# A nanobody against a bacterial PIN domain

How does one protein hold a surface that is both greasy and charged? Nonpolar side chains gain from being covered, while charges and backbone amides need partners to replace the water they lose. That was the problem posed by our target, a putative nucleic acid-binding protein from bacteria that contains a PIN domain.

Target: MKIVSNTGPIIALAKIGKLGLLKEIAPEVLIPLTIYRELFAKVGRESQVIDQALADFMRVTEVKEIDPVITIAIAGLDEGEKQAIALASTFSEELVLLLDDRAGRRVAQKLGFSTTGSIGVLLRLKEKGAIENVGLLLSEMRDRGYWLDDKVIEVAKRLAGEND

Starting nanobody: QVQLQESGGGLVQAGGSLRLSCAASGNILIYSIMGWYRQAPGKEREFVASITRNGYTDYADSVKGRFTISRDNAKNTVYLQMNSLKPEDTAVYYCAVEQLNDEPEPTVEEYWGQGTQVTVSS

Co-folded model of the target and the binder:
């Protein structure tokens, strides 16, 4: 299974020191050149963790010519989302789009792609035994500037089986 | 959009049993919790039981050992088996779905049924 990712989830996981765990759910994480450039422009302290991932399981992948149907469906999205969905469309194998925007997610789902976000990644990692406490990590994400409502954290904890 | 339809309420003698059902239709997300709440006259709505898609359950202390929640994911239906009913269990029982929308600004969507009356006579 492959992941094709947008910028936001990568930065969120890097900020809590858990980006390296993405290889537990997918041996290969692909990012288009536009996403790579956004990561470079947005990261500060996280750049070392992102560079380590790029040397291991993350790859910058060039988007090639795609089906005109895909081109039309993604036309209203920002460039990063266009390229993520376009890249995903060139594979016939199972993959998941890691997207942080509702518009991009909705288009991807209409095209038949599986999608997830940062919290979904953490829930999956908990299922695999790669992390112990989803609620704690979500609290850390909020402390580091990620917008998380108390109700979101509460529900995510229940989904993870972390009843207090 | 999610719509909930409850069934199975009614009148039962103390010590008896009832089984509530709630069928959910619409866009049920993978990260969803289905559950039951109840409200007795003059009281606030209180949690009864919940179950996640992968089977994690939670129960209010007042119903542990007497009530069992289960979920059929293929039918998007949740069940509450209520045994050893007491007059204190008399309430309107509401089905609820809470689902996590995992977006850049994640949100929780909440949906509620209309409720079904459970009356436990002495």
């Amino acid at each position: 299974m492959k992941i094709v990712s947008n910028t936001g989830p990568i930065i969120a996981l890097a900020k809590i020191g858990k980006l390296g765990l993405l290889k537990e759910i997918a041996p290969e994480v692909l990012i288009p050149l536009t996403i790579y450039r956004e990561l470079f422009a947005k990261v500060g302290r996280e750049s070392q963790v992102i560079d380590q991932a790029l040397a291991d399981f993350m790859r910058v992948t060039e988007v090639k010519e795609i089906d005109p149907v895909i081109t039309i469906a993604i036309a209203g999205l920002d460039e990063g989302e266009k390229q993520a969905i376009a890249l995903a469309s060139t594979f016939s194998e199972e993959l998941v789009l890691l997207l942080d925007d509702r518009a991009g997610r909705r288009v991807a789902q209409k095209l038949g792609f599986s999608t997830t976000g940062s919290i979904g990644v953490l829930l999956r990692l908990k299922e695999k035994g790669a992390i112990e406490n989803v609620g704690l990590l979500l609290s850390e994400m909020r402390d580091r500037g990620y917008w998380l409502d108390d109700k979101v954290i509460e529900v995510a904890k229940r989904l993870a089986g972390e009843n207090d | 959009q999610v719509q909930l339809q409850e069934s199975g309420g009614g009148l039962v003698q103390a010590g008896g049993s009832l089984r509530l059902s709630c069928a959910a239709s619409g866009n049920i997300l993978i990260y969803s919790i289905m559950g039951w709440y109840r409200q007795a006259p003059g009281k606030e709505r209180e949690f009864v039981a919940s179950i996640t898609r992968n089977g994690y359950t939670d129960y209010a202390d007042s119903v542990k050992g007497r009530f069992t929640i289960s979920r059929d994911n293929a039918k998007n239906t949740v069940y509450l088996q209520m045994n050893s009913l007491k007059p204190e269990d008399t309430a309107v029982y509401y089905c609820a779905v809470e689902q996590l929308n995992d977006e850049p600004e994640p949100t929780v969507e909440e949906y509620w049924g209309q409720g079904t009356q459970v009356t436990v006579s002495s």

Numbering runs sequentially along each chain, without an antibody scheme. All the structures and binding effects you will meet came from a prediction model, with none measured at the bench. Each mutant was compared with the parent, the best design up to that point.

## The helical face

We began in the nanobody's CDR3 with L100F, which lowered predicted affinity. Leu100 lay against the target's Ile119, Val152 and Leu159, and phenylalanine reached the same residues. The contacts did not explain the loss, though a flat ring may have fitted less comfortably than a branched chain.

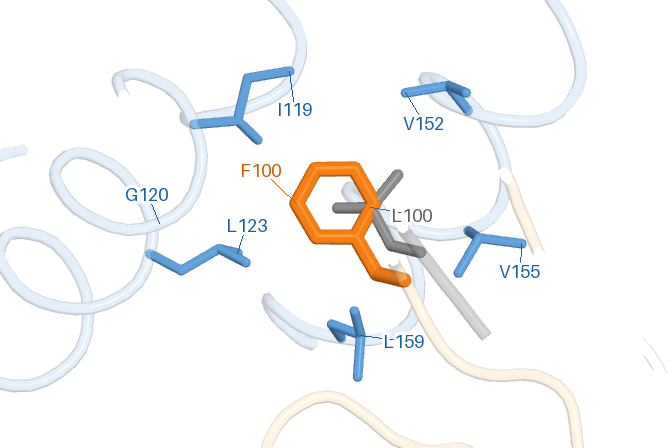
L100F beside the target's Ile119, Val152 and Leu159, with the old side chain gray, the new one orange and target residues blue. In every panel, a dashed line is a polar contact in that particular model; the text counts only contacts that most of the models share.

T52I, in CDR2, was expected to hurt. Isoleucine touched the target's Leu159 as threonine had, but the binder's Tyr56 lost contact with Ala160. Perhaps the extra bulk disturbed its neighbor.

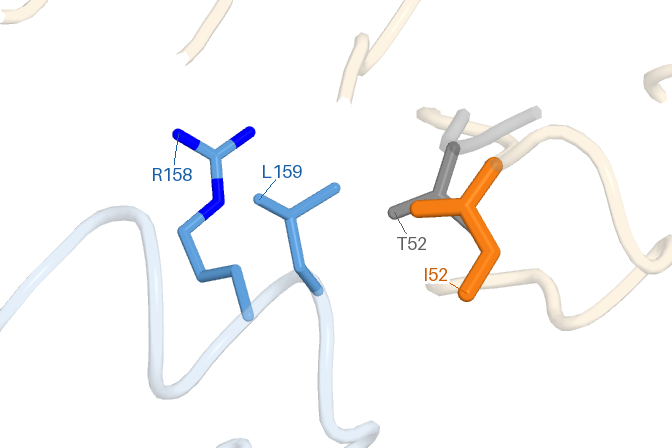
T52I with the target's Arg158 and Leu159.

With Y56F, also in CDR2, predicted affinity held about level. The ring stayed against the target's Ala160 and Gly161 while leaving Leu159, so the hydroxyl apparently contributed little. We kept the starting design.

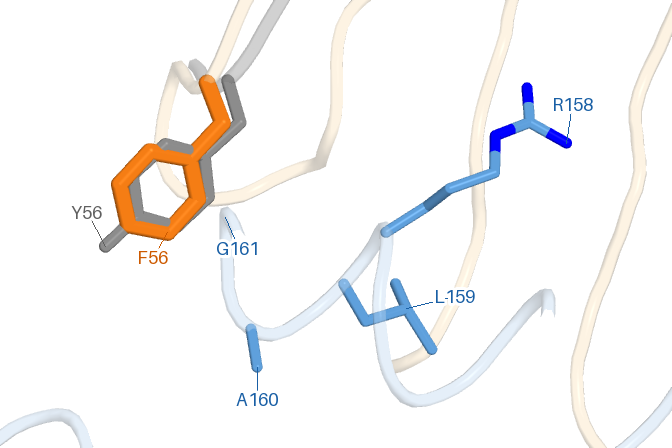
Y56F with target residues Arg158 through Gly161.

## CDR3 and its flanks

D102I, in CDR3, made little difference to predicted affinity. The binder's Asp102 had hydrogen-bonded to the target backbone at Gly117, Ile119 and Gly120, where a helix begins and exposed amides suit a carboxylate. Isoleucine kept only a bond from its own backbone to the target's Arg105.

The loop also traded contacts. The binder's Leu100 left Ile119, and Pro104 left the target's Asp100 and Asp101 to make a backbone bond with Arg105. The binder's Glu103 found the target's Gln109 and Thr115. These gains may have offset the losses, but the parent stayed.

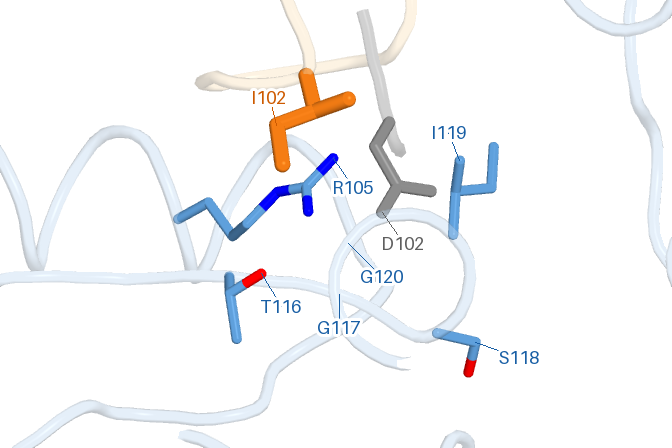
D102I with the target's Arg105 and Thr116 through Gly120.

For I33D/N101L/E103Q, predicted affinity was far lower, and the model could not place the nanobody reliably. In the parent, CDR1's Ile33 had rested on the target's Arg158 and Leu159, while CDR3's Asn101 and Glu103 only grazed the target. A charge against Leu159 was a plausible culprit, but the three mutations were not tested separately.

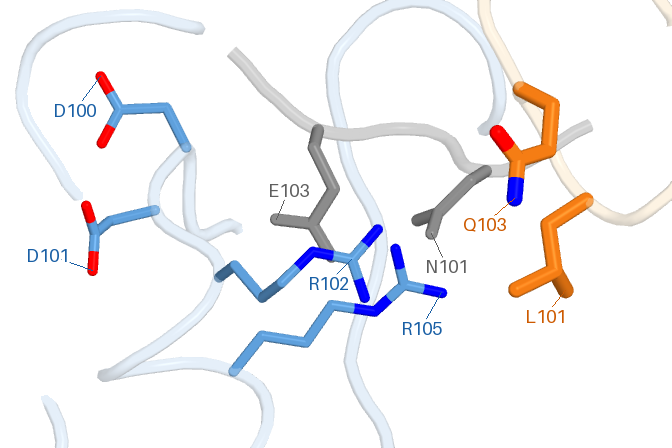
E103Q and N101L, laid onto the parent's pose, with the target's Asp100, Asp101, Arg102 and Arg105.

Y31H, in CDR1, was expected neither to help nor to hurt. The smaller ring covered the same target residues as tyrosine: Gly120, Leu123 and Leu159.

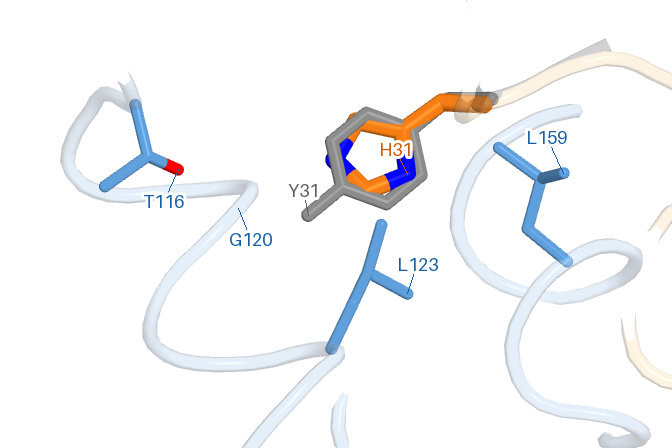
Y31H with the target's Thr116, Gly120, Leu123 and Leu159.

E110T, late in CDR3, left predicted affinity about where it was. Glutamate's salt bridge to the target's Lys151 disappeared, and threonine found no lasting partner. The binder's Glu98 also paired with that lysine, which may have made this bridge dispensable. Neither mutation was retained.

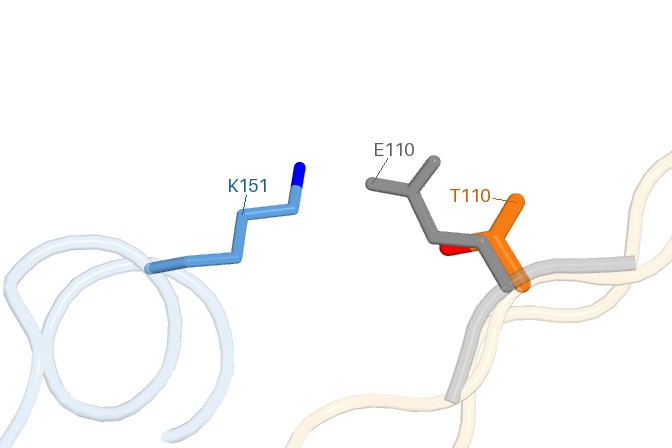
E110T with the target's Lys151.

## The polar rim and CDR2

P104E, in CDR3, raised predicted affinity. Proline had rested against the target's Asp100 and Asp101. Glutamate brought an unwelcome negative charge near both, but formed a backbone-to-backbone hydrogen bond with Asp100. Proline has no amide hydrogen to donate, so the gain may have come from the main chain. This mutant became the parent.

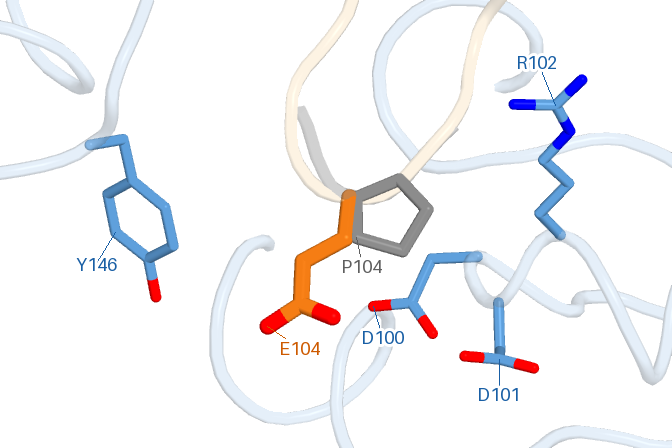
P104E with the target's Asp100, Asp101, Arg102 and Tyr146.

Back in CDR2, T52F was expected to hurt badly. The ring reached the target's Arg158 as well as Leu159, but the binder's Asn54 lost its hydrogen bond to Glu127, and Tyr56 came away from Leu159 and Ala160. Together with T52I, this suggested that bulk here displaced the rest of the loop.

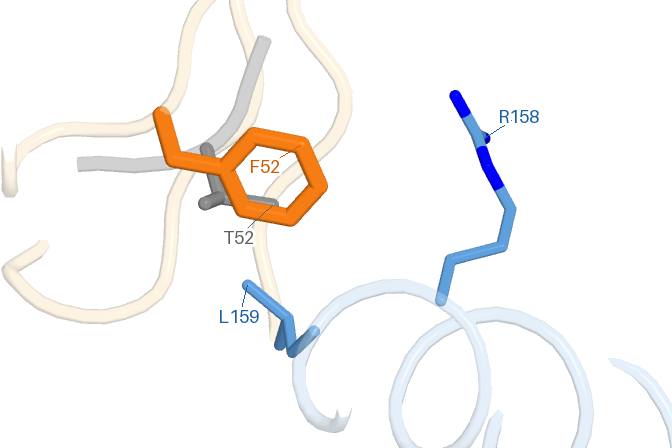
T52F with the target's Arg158 and Leu159.

Predicted affinity fell with E105W in CDR3. Both glutamate and tryptophan lay against the target's Trp147, so the larger ring bought no new partner, and the contacts left the drop unexplained.

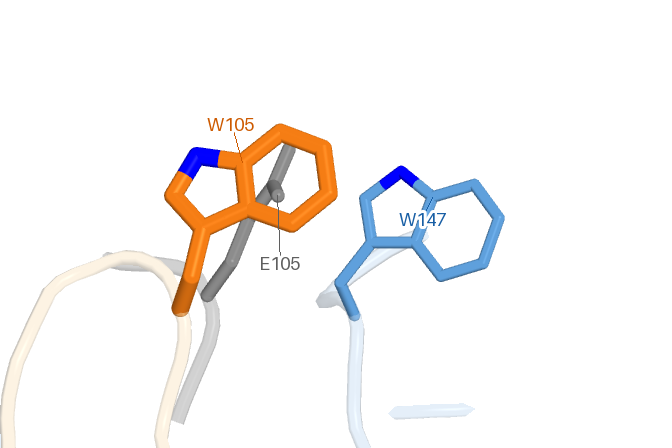
E105W with the target's Trp147.

## CDR1 and the loops beside it

Y31F left predicted affinity essentially unchanged. In this parent, the binder's Tyr31 hydrogen-bonded to the target's Thr116. Phenylalanine gave up that bond and still covered Gly120, Leu123 and Leu159, suggesting the bond was worth little. We kept tyrosine.

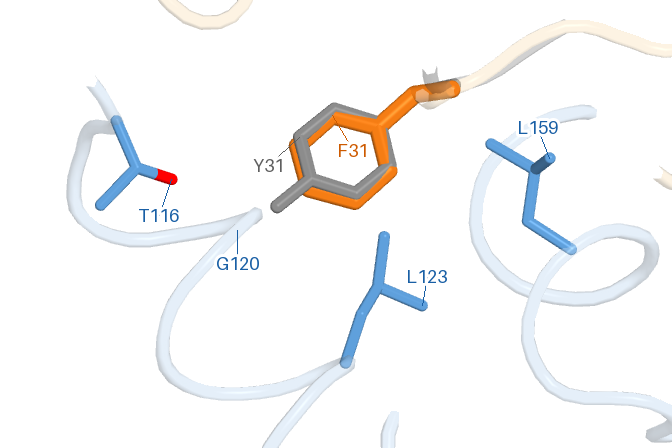
Y31F with the target's Thr116, Gly120, Leu123 and Leu159.

N101I, in CDR3, was expected to help. Asparagine had only brushed the target's Arg105, and isoleucine made no persistent contact, so direct packing could not explain the gain. The binder's Glu104 was, however, no longer close to the like charge of the target's Asp100, hinting at a shift in the loop. We carried this mutation forward alongside P104E.

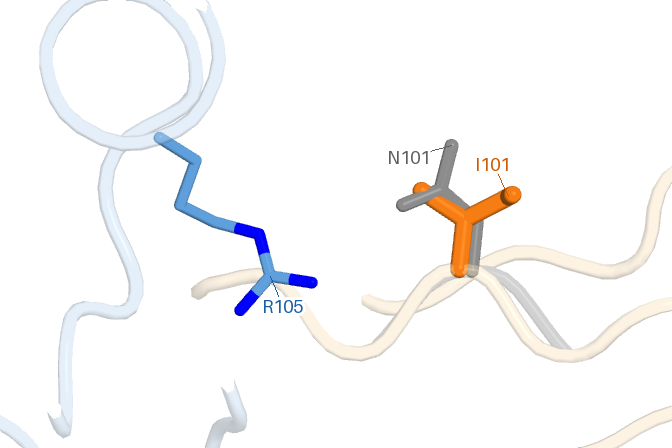
N101I with the target's Arg105.

On this new parent, Y31H again scarcely moved predicted affinity. Tyrosine now had a hydrogen bond to the backbone of the target's Gly120. Histidine lost that residue but kept Leu123 and Leu159, while the binder's Glu104 exchanged one acidic target neighbor, Asp101, for another, Asp100.

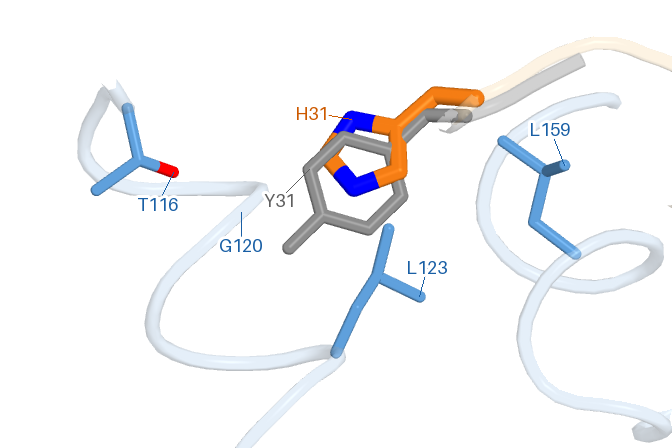
Y31H with the target's Thr116, Gly120, Leu123 and Leu159.

For Y56Q in CDR2, predicted affinity was much the same. Tyrosine had spanned the target's Leu159, Ala160 and Gly161, whereas glutamine only skimmed Gly161. So the ring seemed optional, and lost Tyr56 contacts were probably not the whole story at position 52. The parent stood.

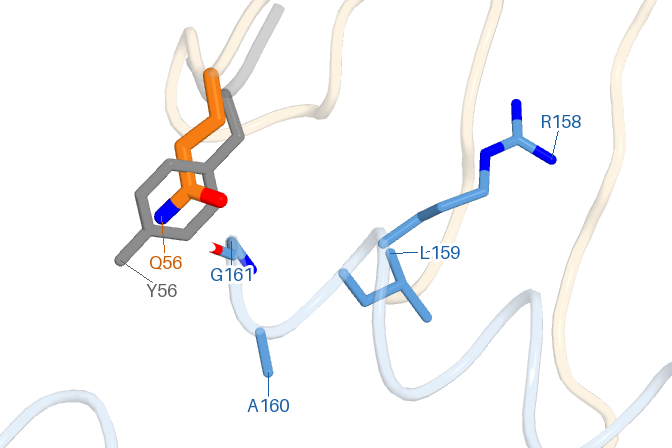
Y56Q with target residues Arg158 through Gly161.

## The middle of CDR3 and its neighbors

Y31L/E103D/E105I gave higher predicted affinity. In CDR1, Leu31 kept only the target's Leu123. In CDR3, Glu103 had formed a salt bridge with the target's Arg102. The shorter Asp103 bridged to Arg105 instead and hydrogen-bonded to the backbone of Arg102, though it sat near the target's negative Asp101. The binder's Ile105 lay against Trp147, as glutamate had.

Elsewhere, the binder's Leu100 gained the target's Val155 and Ala156, Ile101 reached Arg102, and Glu104 was no longer near Asp101. The loop may have seated better, but no single mutation could take the credit. All three went into the parent.

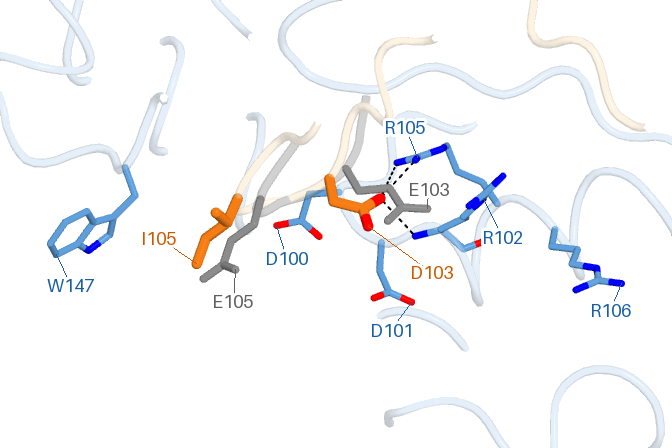
E103D and E105I with the target's Asp100, Asp101, Arg102, Arg105, Arg106 and Trp147.

With D102G, predicted affinity dropped sharply. The binder's Asp102 had hydrogen-bonded to the target backbone from Gly117 through Gly120, and through its own backbone to Arg105. Glycine lost all of this, and the neighboring Asp103 left the target's Asp101.

Remember that isoleucine had been tolerated here in an earlier parent, so the missing carboxylate may not have been the only cause. Isoleucine had preserved the Arg105 bond, whereas flexible glycine may have let the loop slacken. We kept aspartate.

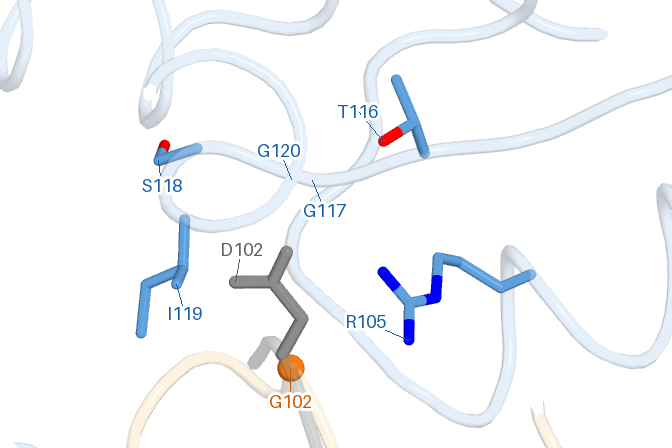
D102G with the target's Arg105 and Thr116 through Gly120.

## The whole interface

The best design carried Y31L/N101I/E103D/P104E/E105I. Its predicted affinity was far higher than at the start, and its interface was modelled with confidence.

Final nanobody: QVQLQESGGGLVQAGGSLRLSCAASGNILILSIMGWYRQAPGKEREFVASITRNGYTDYADSVKGRFTISRDNAKNTVYLQMNSLKPEDTAVYYCAVEQLIDDEIPTVEEYWGQGTQVTVSS

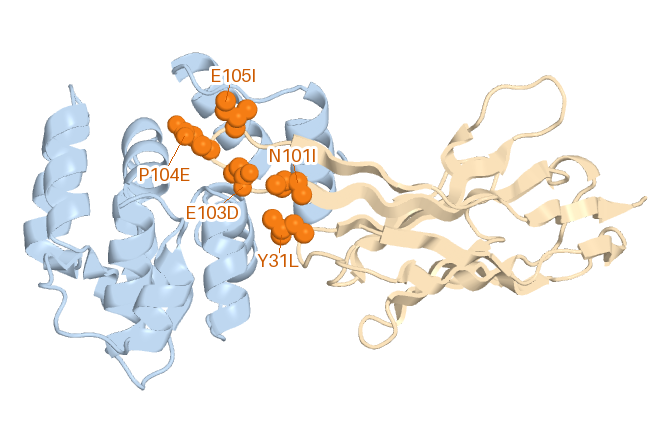
The final complex, with the target pale blue, the binder pale orange and side chains that differ from the start as orange spheres.

So what did this target want? On the nonpolar face around its Ile119, Val152, Val155 and Leu159, the predictions favored the binder's leucine over phenylalanine at 100, and small threonine at 52. Ile33, Pro106 and Val108 completed that packing, though none was tested alone. Binder positions 31 and 56 were permissive.

Along the polar rim, the predictions favored keeping Asp102 against the target's exposed backbone, with isoleucine at 101 and glutamate at 104, possibly for its backbone amide. Asp103 facing the target's arginines and Ile105 against Trp147 were favored only as a package with Leu31. The binder's Glu98 paired with Lys151 and Arg158 but was never varied, while the salt bridge from Glu110 appeared expendable.

The predictions argued against bulk at binder position 52, large aromatic rings at 100 and 105, glycine at 102 and, more tentatively, a charge at 33.